# Designing a minibinder against ribosomal protein L25

The site on 50S ribosomal protein L25 from Staphylococcus aureus posed a problem of mixed chemistry. Nonpolar side chains on its strands and a short helix lay among loops bearing asparagines, charges and exposed backbone, so a binder had to cover greasy surface without stranding polar groups. Everything said here about structures and binding was computed, not measured.

Target sequence: MASLKSIIRQGKQTRSDLKQLRKSGKVPAVVYGYGTKNVSVKVDEVEFIKVIREVGRNGVIELGVGSKTIKVMVADYQFDPLKNQITHIDFLAINMSEDVLLKYQFN

Starting binder sequence: PSPEEEREVARLKAEIRELVRRLQPFREGESARILLVNGFQALEQPDPNSRYARIVVRKLRRMLREAEAAAQ

Structure prediction before any mutation:
Amino acid sequence: MASLKSIIRQGKQTRSDLKQLRKSGKVPAVVYGYGTKNVSVKVDEVEFIKVIREVGRNGVIELGVGSKTIKVMVADYQFDPLKNQITHIDFLAINMSEDVLLKYQFN
Amino acid sequence: PSPEEEREVARLKAEIRELVRRLQPFREGESARILLVNGFQALEQPDPNSRYARIVVRKLRRMLREAEAAAQ
């Protein structure tokens, strides 16, 4: 498990805003899933690559979002080969409790 | 939620059920087990839109593809 910091992106953002964000070495991302509303964030691209190299594509990441952390997996990311950069990340917020498995053990 | 959204959620949950079934043999893997928990969780959630189900389907498809490839 590895940690990754993020910064919440507030308000509506234009294509130009996202382009500028990527120019500064950040990647726009969305966190969606268990226990969270749709949260738009940005992460440092170099740090994201380090995290993926450390825990793998399917590893659990502790994502810092505001004053709290959210456990996530990378569901998908998009890559622009012309600019050689990651352009968007989808994070799946996950439940680490196995209580739900008790309902499905006998199915 | 619109009737179209409800149909899309139902379709996605049906796909989640099938993908979870196919991932079950790989449950000894830590990541696969965590994703199984979250697949079942998505089936239990009364989600009024398709975004949660869709992201779960996307992750299940990818992990299953990787797991089945590694088993060869």

The 72-residue binder faced the target with its second and third helices. Each design was built on and compared with the baseline, the best design up to that point.

## 1. Q41→F

The binder's Q41, in helix 2, lay against target Y34 and hydrogen-bonded to target N95. With phenylalanine there, the design underperformed badly in silico. The ring still met Y34 but could not form the hydrogen bond, which suggested that this position needed a polar tip or lacked room for a ring.

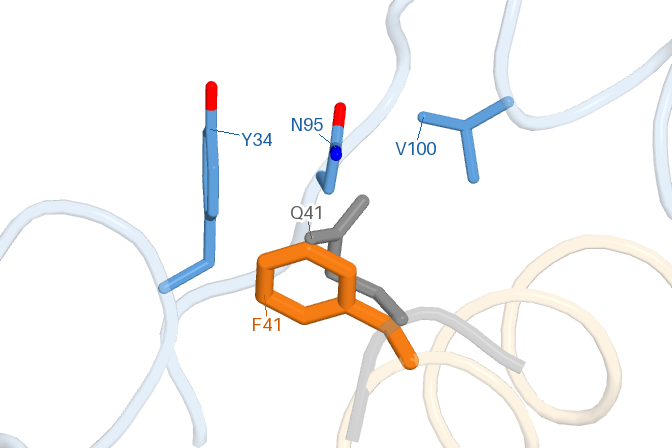
Q41→F beside target Y34, N95 and V100, with the old side chain gray, the new one orange and target residues blue, as in all close-ups. These views use one predicted model apiece and draw its polar contacts as dashes; the text goes by what most predictions agree on, which may be fewer bonds.

## 2. S31→N + N38→Y + R58→K

Binder S31 and N38, in helix 2, hydrogen-bonded to the backbone of target N58 and N95, respectively. Binder R58, in helix 3, formed a salt bridge with target D90. The three replacements were predicted to impair binding severely.

The new asparagine only grazed target N58, and the lysine found no lasting partner. The tyrosine bonded to the backbone of target M73 and L92 instead of N95. Giving up the original polar anchors probably outweighed these new bonds, though no single replacement could be blamed.

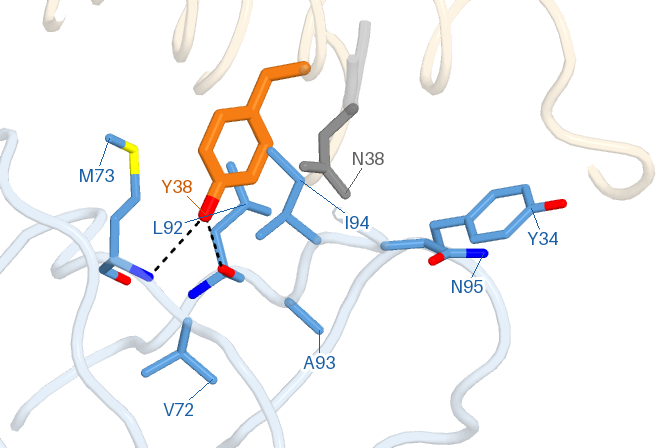
N38→Y with target M73, L92, A93, I94 and N95.

## 3. K59→F

From helix 3, binder K59 lay across target M73, V74, A75 and L92, hydrogen-bonding to N58 and to the backbone of R57 and V74. Phenylalanine underperformed by a wide margin in silico. It kept the nonpolar contacts without the hydrogen bonds, and binder R33 lost its salt bridge to target E98. A rigid, bulky ring may have fitted poorly beside the polar backbone.

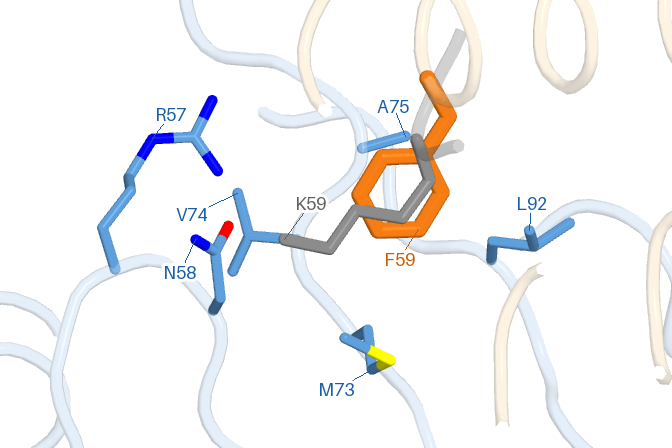
K59→F among target R57, N58, M73, V74, A75 and L92.

## 4. E6→R + E44→D + Q45→K

Binder E44, at the end of helix 2, made a salt bridge with target K103 and a hydrogen bond to target Y104. Binder E6, in helix 1, and Q45, in a loop, had no lasting target contacts. This combination was predicted to improve binding, and all three replacements entered the baseline.

The aspartate kept the salt bridge and settled against target V100, K103 and Y104, with a backbone hydrogen bond to Y104. The lysine reached target Y34, while the arginine stayed clear of the target. A closer fit at this end of helix 2 was a plausible explanation, but the replacements were never separated.

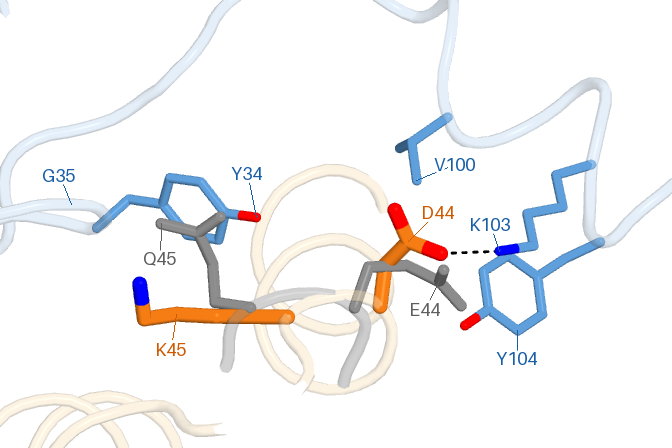
E44→D + Q45→K near target Y34, V100, K103 and Y104.

## 5. R33→Y + I34→A + V37→R

In binder helix 2, R33 paired with target E98, I34 rested on target M73, I94 and M96, and V37 touched target E98 and L101. The design fell far below the baseline in silico, and its placement on the target was uncertain. Removing a salt bridge, shrinking one hydrophobic side chain and putting a charge in place of another could each have contributed.

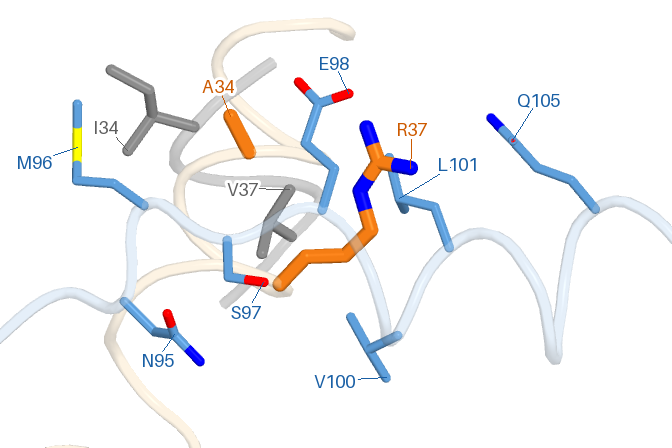
V37→R + I34→A, laid onto the baseline's pose, near target M96, E98, V100 and L101.

## 6. I34→V

Binder I34 occupied the hydrophobic patch formed by target M73, I94 and M96. Shortening it to valine was predicted to impair binding. Valine reached the same residues, so the likely cost was a looser fit from having one carbon fewer.

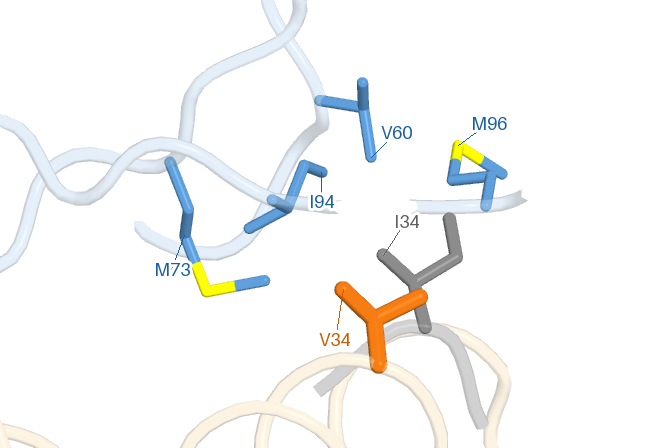
I34→V with target V60, M73, I94 and M96.

## 7. V37→T + I55→L + R58→K

Binder V37 touched target E98 and L101, binder I55 lay against target Y32, D90 and L92, and binder R58 paired with D90. Predicted binding was essentially unchanged, and the baseline was kept.

Threonine met target V100, L101 and Y104, leucine exchanged L92 for A75, and lysine paired with target D76. Similar side chains had apparently found substitute partners, although gains and losses might have cancelled.

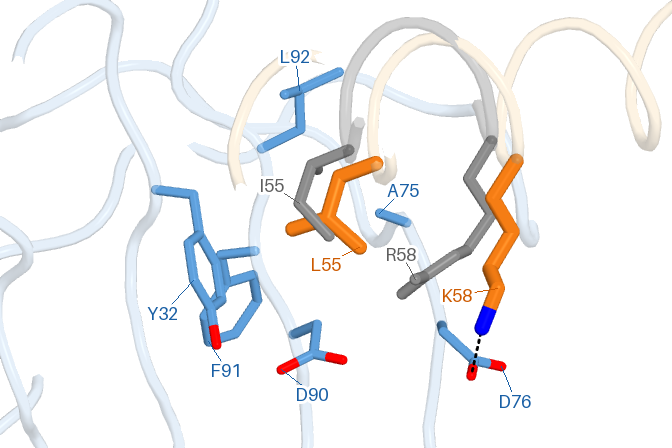
I55→L + R58→K near target Y32, A75, D76, D90 and L92.

## 8. N38→W

Binder N38 sat against target I94 and N95 and hydrogen-bonded to the N95 backbone. Tryptophan was predicted to impair binding sharply, leaving the binder with no reliable placement. The large indole probably could neither fit the space nor reproduce the amide's bond.

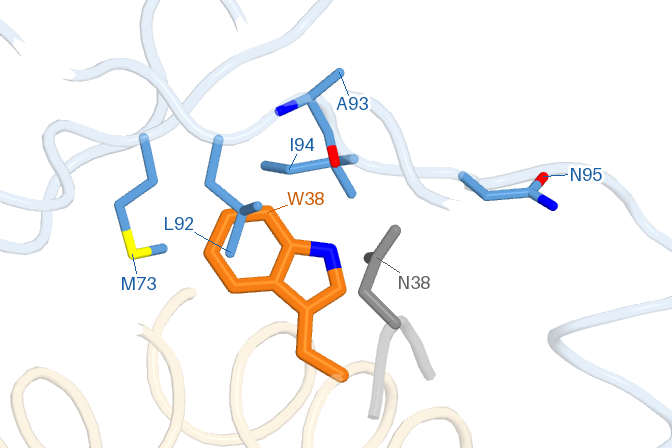
N38→W with target M73, L92, A93, I94 and N95.

## 9. N38→Y

Tyrosine, this time alone, replaced the binder asparagine that bonded to the backbone of target N95. It underperformed heavily in silico, again with an unresolved binding position. This replacement was therefore enough to cause a large loss without its companions from design 2, perhaps because its hydroxyl sat too far out to stand in for the amide.

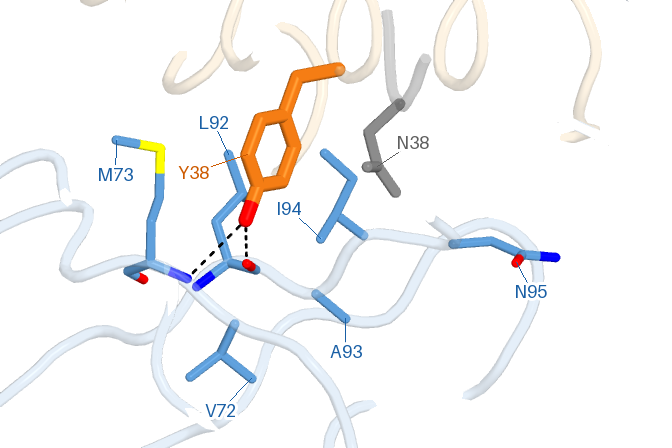
N38→Y with target V72, M73, L92, A93, I94 and N95.

## 10. N38→L

Leucine offered a nonpolar side chain of roughly the size of binder N38, the neighbor of target I94 and N95. The design ranked far beneath the baseline in silico. Leucine touched target M73 and I94 but made no bond to N95, and binder S31 lost its hold on target N58. With both rings and leucine faring poorly, the missing backbone hydrogen bond explained the pattern better than bulk alone.

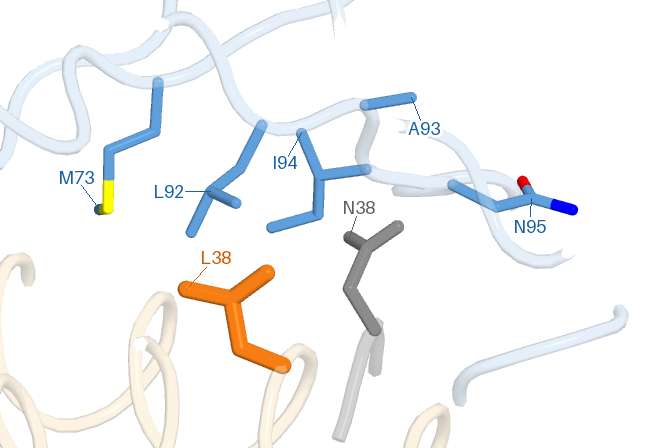
N38→L beside target M73, I94 and N95.

## 11. I55→L

Binder I55 contacted target Y32, D90 and L92 from helix 3. On its own, leucine underperformed in silico. It kept those partners and added A75, while binder Y52 lost target Y32 and Y34, and new contacts appeared at the target's C-terminus. Altered branching may have nudged the helix, but the contacts did not explain why design 7 had tolerated the same replacement.

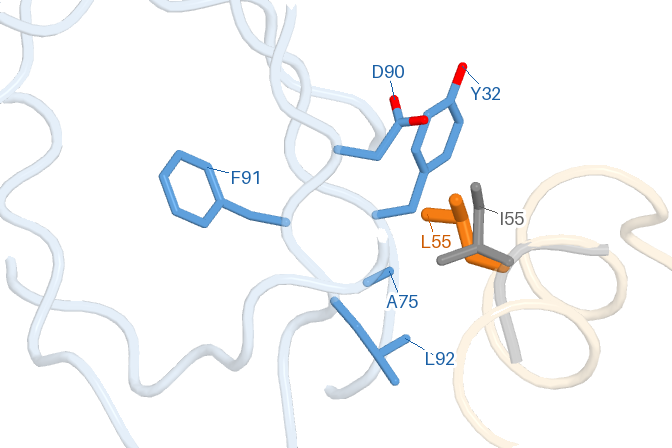
I55→L with target Y32, A75, D90 and L92.

## 12. Y52→F

Binder Y52, in helix 3, lay against target Y32, G33, Y34 and L92. The phenylalanine design outperformed the baseline in silico and took its place.

The ring retained only G33 and L92, while binder S31 and L35 gained contact with target M73, and binder E28 with target N58. The tyrosine had shown no hydrogen bond to the target, so dropping its hydroxyl may have spared the cost of burying it and let the binder settle differently.

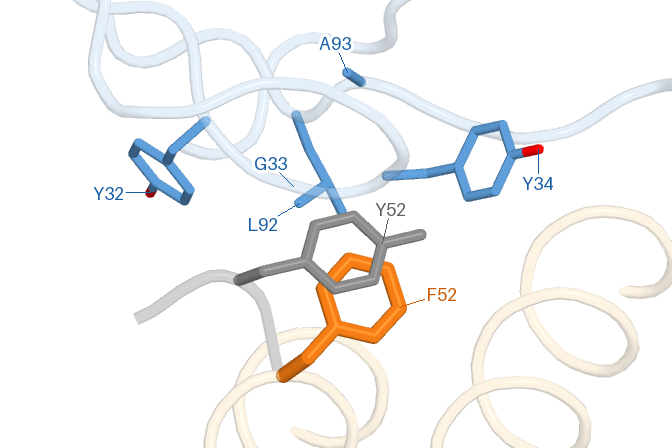
Y52→F near target Y32, G33, Y34 and L92.

## 13. S31→N + V37→T + N38→A

Binder S31 and N38 bonded to the backbone of target N58 and N95, and binder V37 lay against target V100, L101 and Y104. A steep loss of binding was predicted, with no dependable arrangement of the complex. Removing the amide at binder position 38 was the leading suspect, given the earlier results, but the other replacements could have shared the blame.

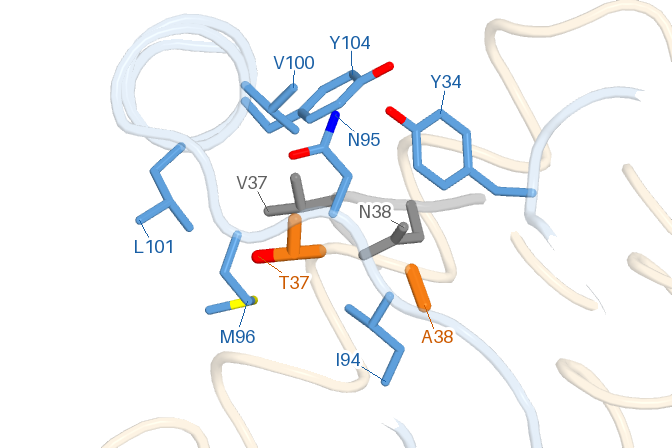
V37→T + N38→A near target I94, N95, V100, L101 and Y104.

## 14. F40→V + F52→L + E66→N

Binder F40 touched target Y104, binder F52 touched target G33 and L92, and binder E66 formed a salt bridge with target R57. The design performed on a par with the baseline in silico and was not carried forward.

Valine still reached Y104, leucine kept the ring's partners and added target Y32, and asparagine only brushed R57. Neither aromatic ring nor the salt bridge appeared essential in this combination.

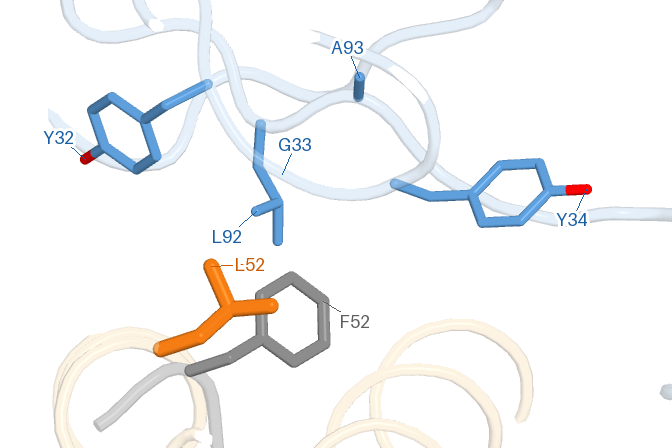
F52→L near target Y32, G33, Y34 and L92.

## 15. R33→Y + L36→Q + I55→K

Binder R33 hydrogen-bonded to the backbone of target L101, binder L36 had no lasting target contact, and binder I55 lay on target Y32 and L92. These replacements were predicted to impair binding greatly. The binder shifted, and none of the new side chains engaged the target consistently. Losing the arginine's bond and putting a charge on a hydrophobic patch were both plausible causes.

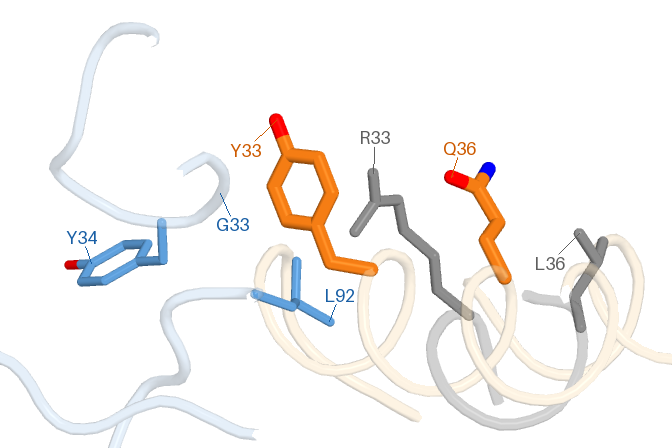
R33→Y + L36→Q, with the old binder laid onto the new pose and target G33, Y34 and L92 drawn.

## 16. S31→A + L36→A + R62→A

Binder S31 bonded to the backbone of target N58, and binder L36 made no regular target contact. Binder R62 paired with target D76 and bonded to the backbone of target A75. Three alanines left predicted binding about level, and the baseline stood.

Binder A31 skimmed target N58 and M73, A36 met target F106, and A62 was out of contact. The lost polar bonds seemed dispensable, unless the new contacts or alanine's preference for helices had compensated.

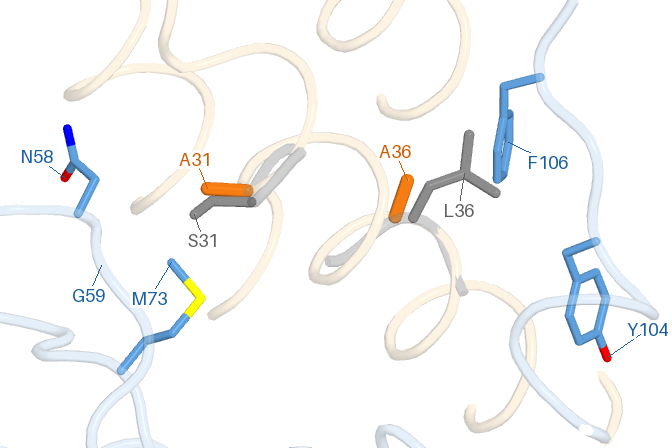
S31→A + L36→A near target N58, M73, Y104 and F106.

## 17. K59→D

In this baseline, binder K59 lay against target M73 and V74 and hydrogen-bonded to N58 and the V74 backbone. Reversing its charge was predicted to improve binding, and this design became the baseline.

The aspartate made only faint contact with target A75 and L92. Elsewhere, binder R33 gained hydrogen bonds to the backbone of target Y104, Q105 and N107, while binder R62 lost its salt bridge to target D76. A short acid may have suited the neighborhood of target R57, although no salt bridge appeared. Since aspartate also gave up the lysine's hydrogen bonds, phenylalanine's earlier loss on the starting binder more likely reflected its bulk or hydrophobicity.

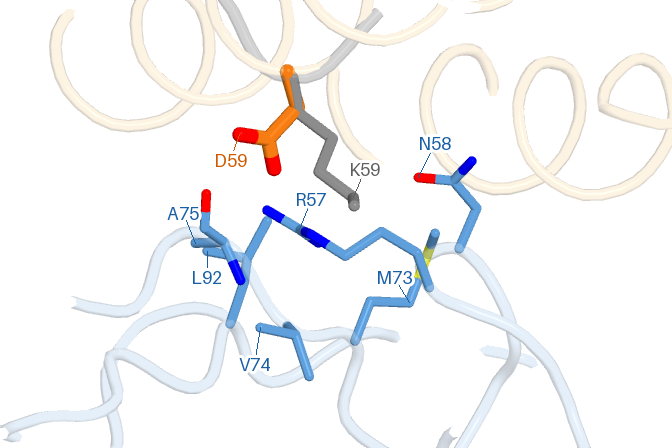
K59→D with target R57, N58, M73, V74, A75 and L92.

## 18. E28→K

Binder E28, in helix 2, rested against target N58. Lysine underperformed markedly in silico. It kept little contact with N58, and binder R33 lost its bonds to target Q105 and N107. A positive charge near the loop carrying target R57 may have unsettled the helix, though no direct repulsion was evident.

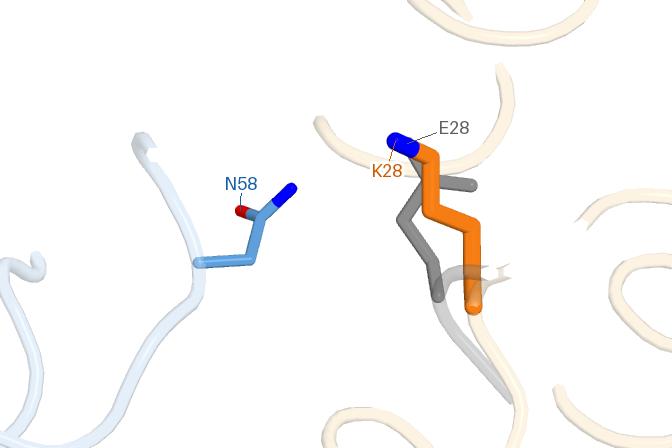
E28→K beside target N58.

## The best design and what the target favored

Design 17 was the best overall, carrying E6→R + E44→D + Q45→K + Y52→F + K59→D. It far outperformed the starting binder in silico, and its interface was predicted with confidence.

Final binder sequence: PSPEERREVARLKAEIRELVRRLQPFREGESARILLVNGFQALDKPDPNSRFARIVVRDLRRMLREAEAAAQ

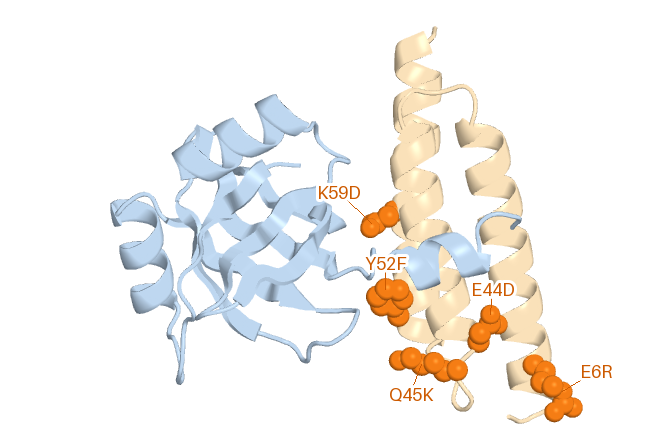
The final complex, with the target pale blue, the binder pale orange and side chains that differ from the start as orange spheres.

The predictions favored precise polar contacts along binder helix 2. Asparagine at 38, bonded to the backbone of target N95, was the best-supported requirement, with glutamine at 41 also bonding to N95. Arginine at 33 engaged the target's C-terminal backbone and aspartate at 44 bonded to target Y104, though neither was tested alone. Glutamate at 28 was preferred to lysine beside target N58.

Among the binder's nonpolar positions, the predictions favored isoleucine at 34 against target M96 and at 55 against target Y32 and L92. A small branched residue at 37 covered target V100, L101 and Y104, and a side chain without a hydroxyl suited 52. At binder position 59, a short acid was preferred despite its slight contact. Binder positions 31, 36, 40, 62 and 66 accepted smaller residues in the combinations tried.

The predictions argued against aromatic rings at binder positions 38, 41 and 59, leucine at 38, a shorter side chain at 34 and lysine at 28. Positive charges at 37 and 55 were also suspect, although they appeared only alongside other replacements.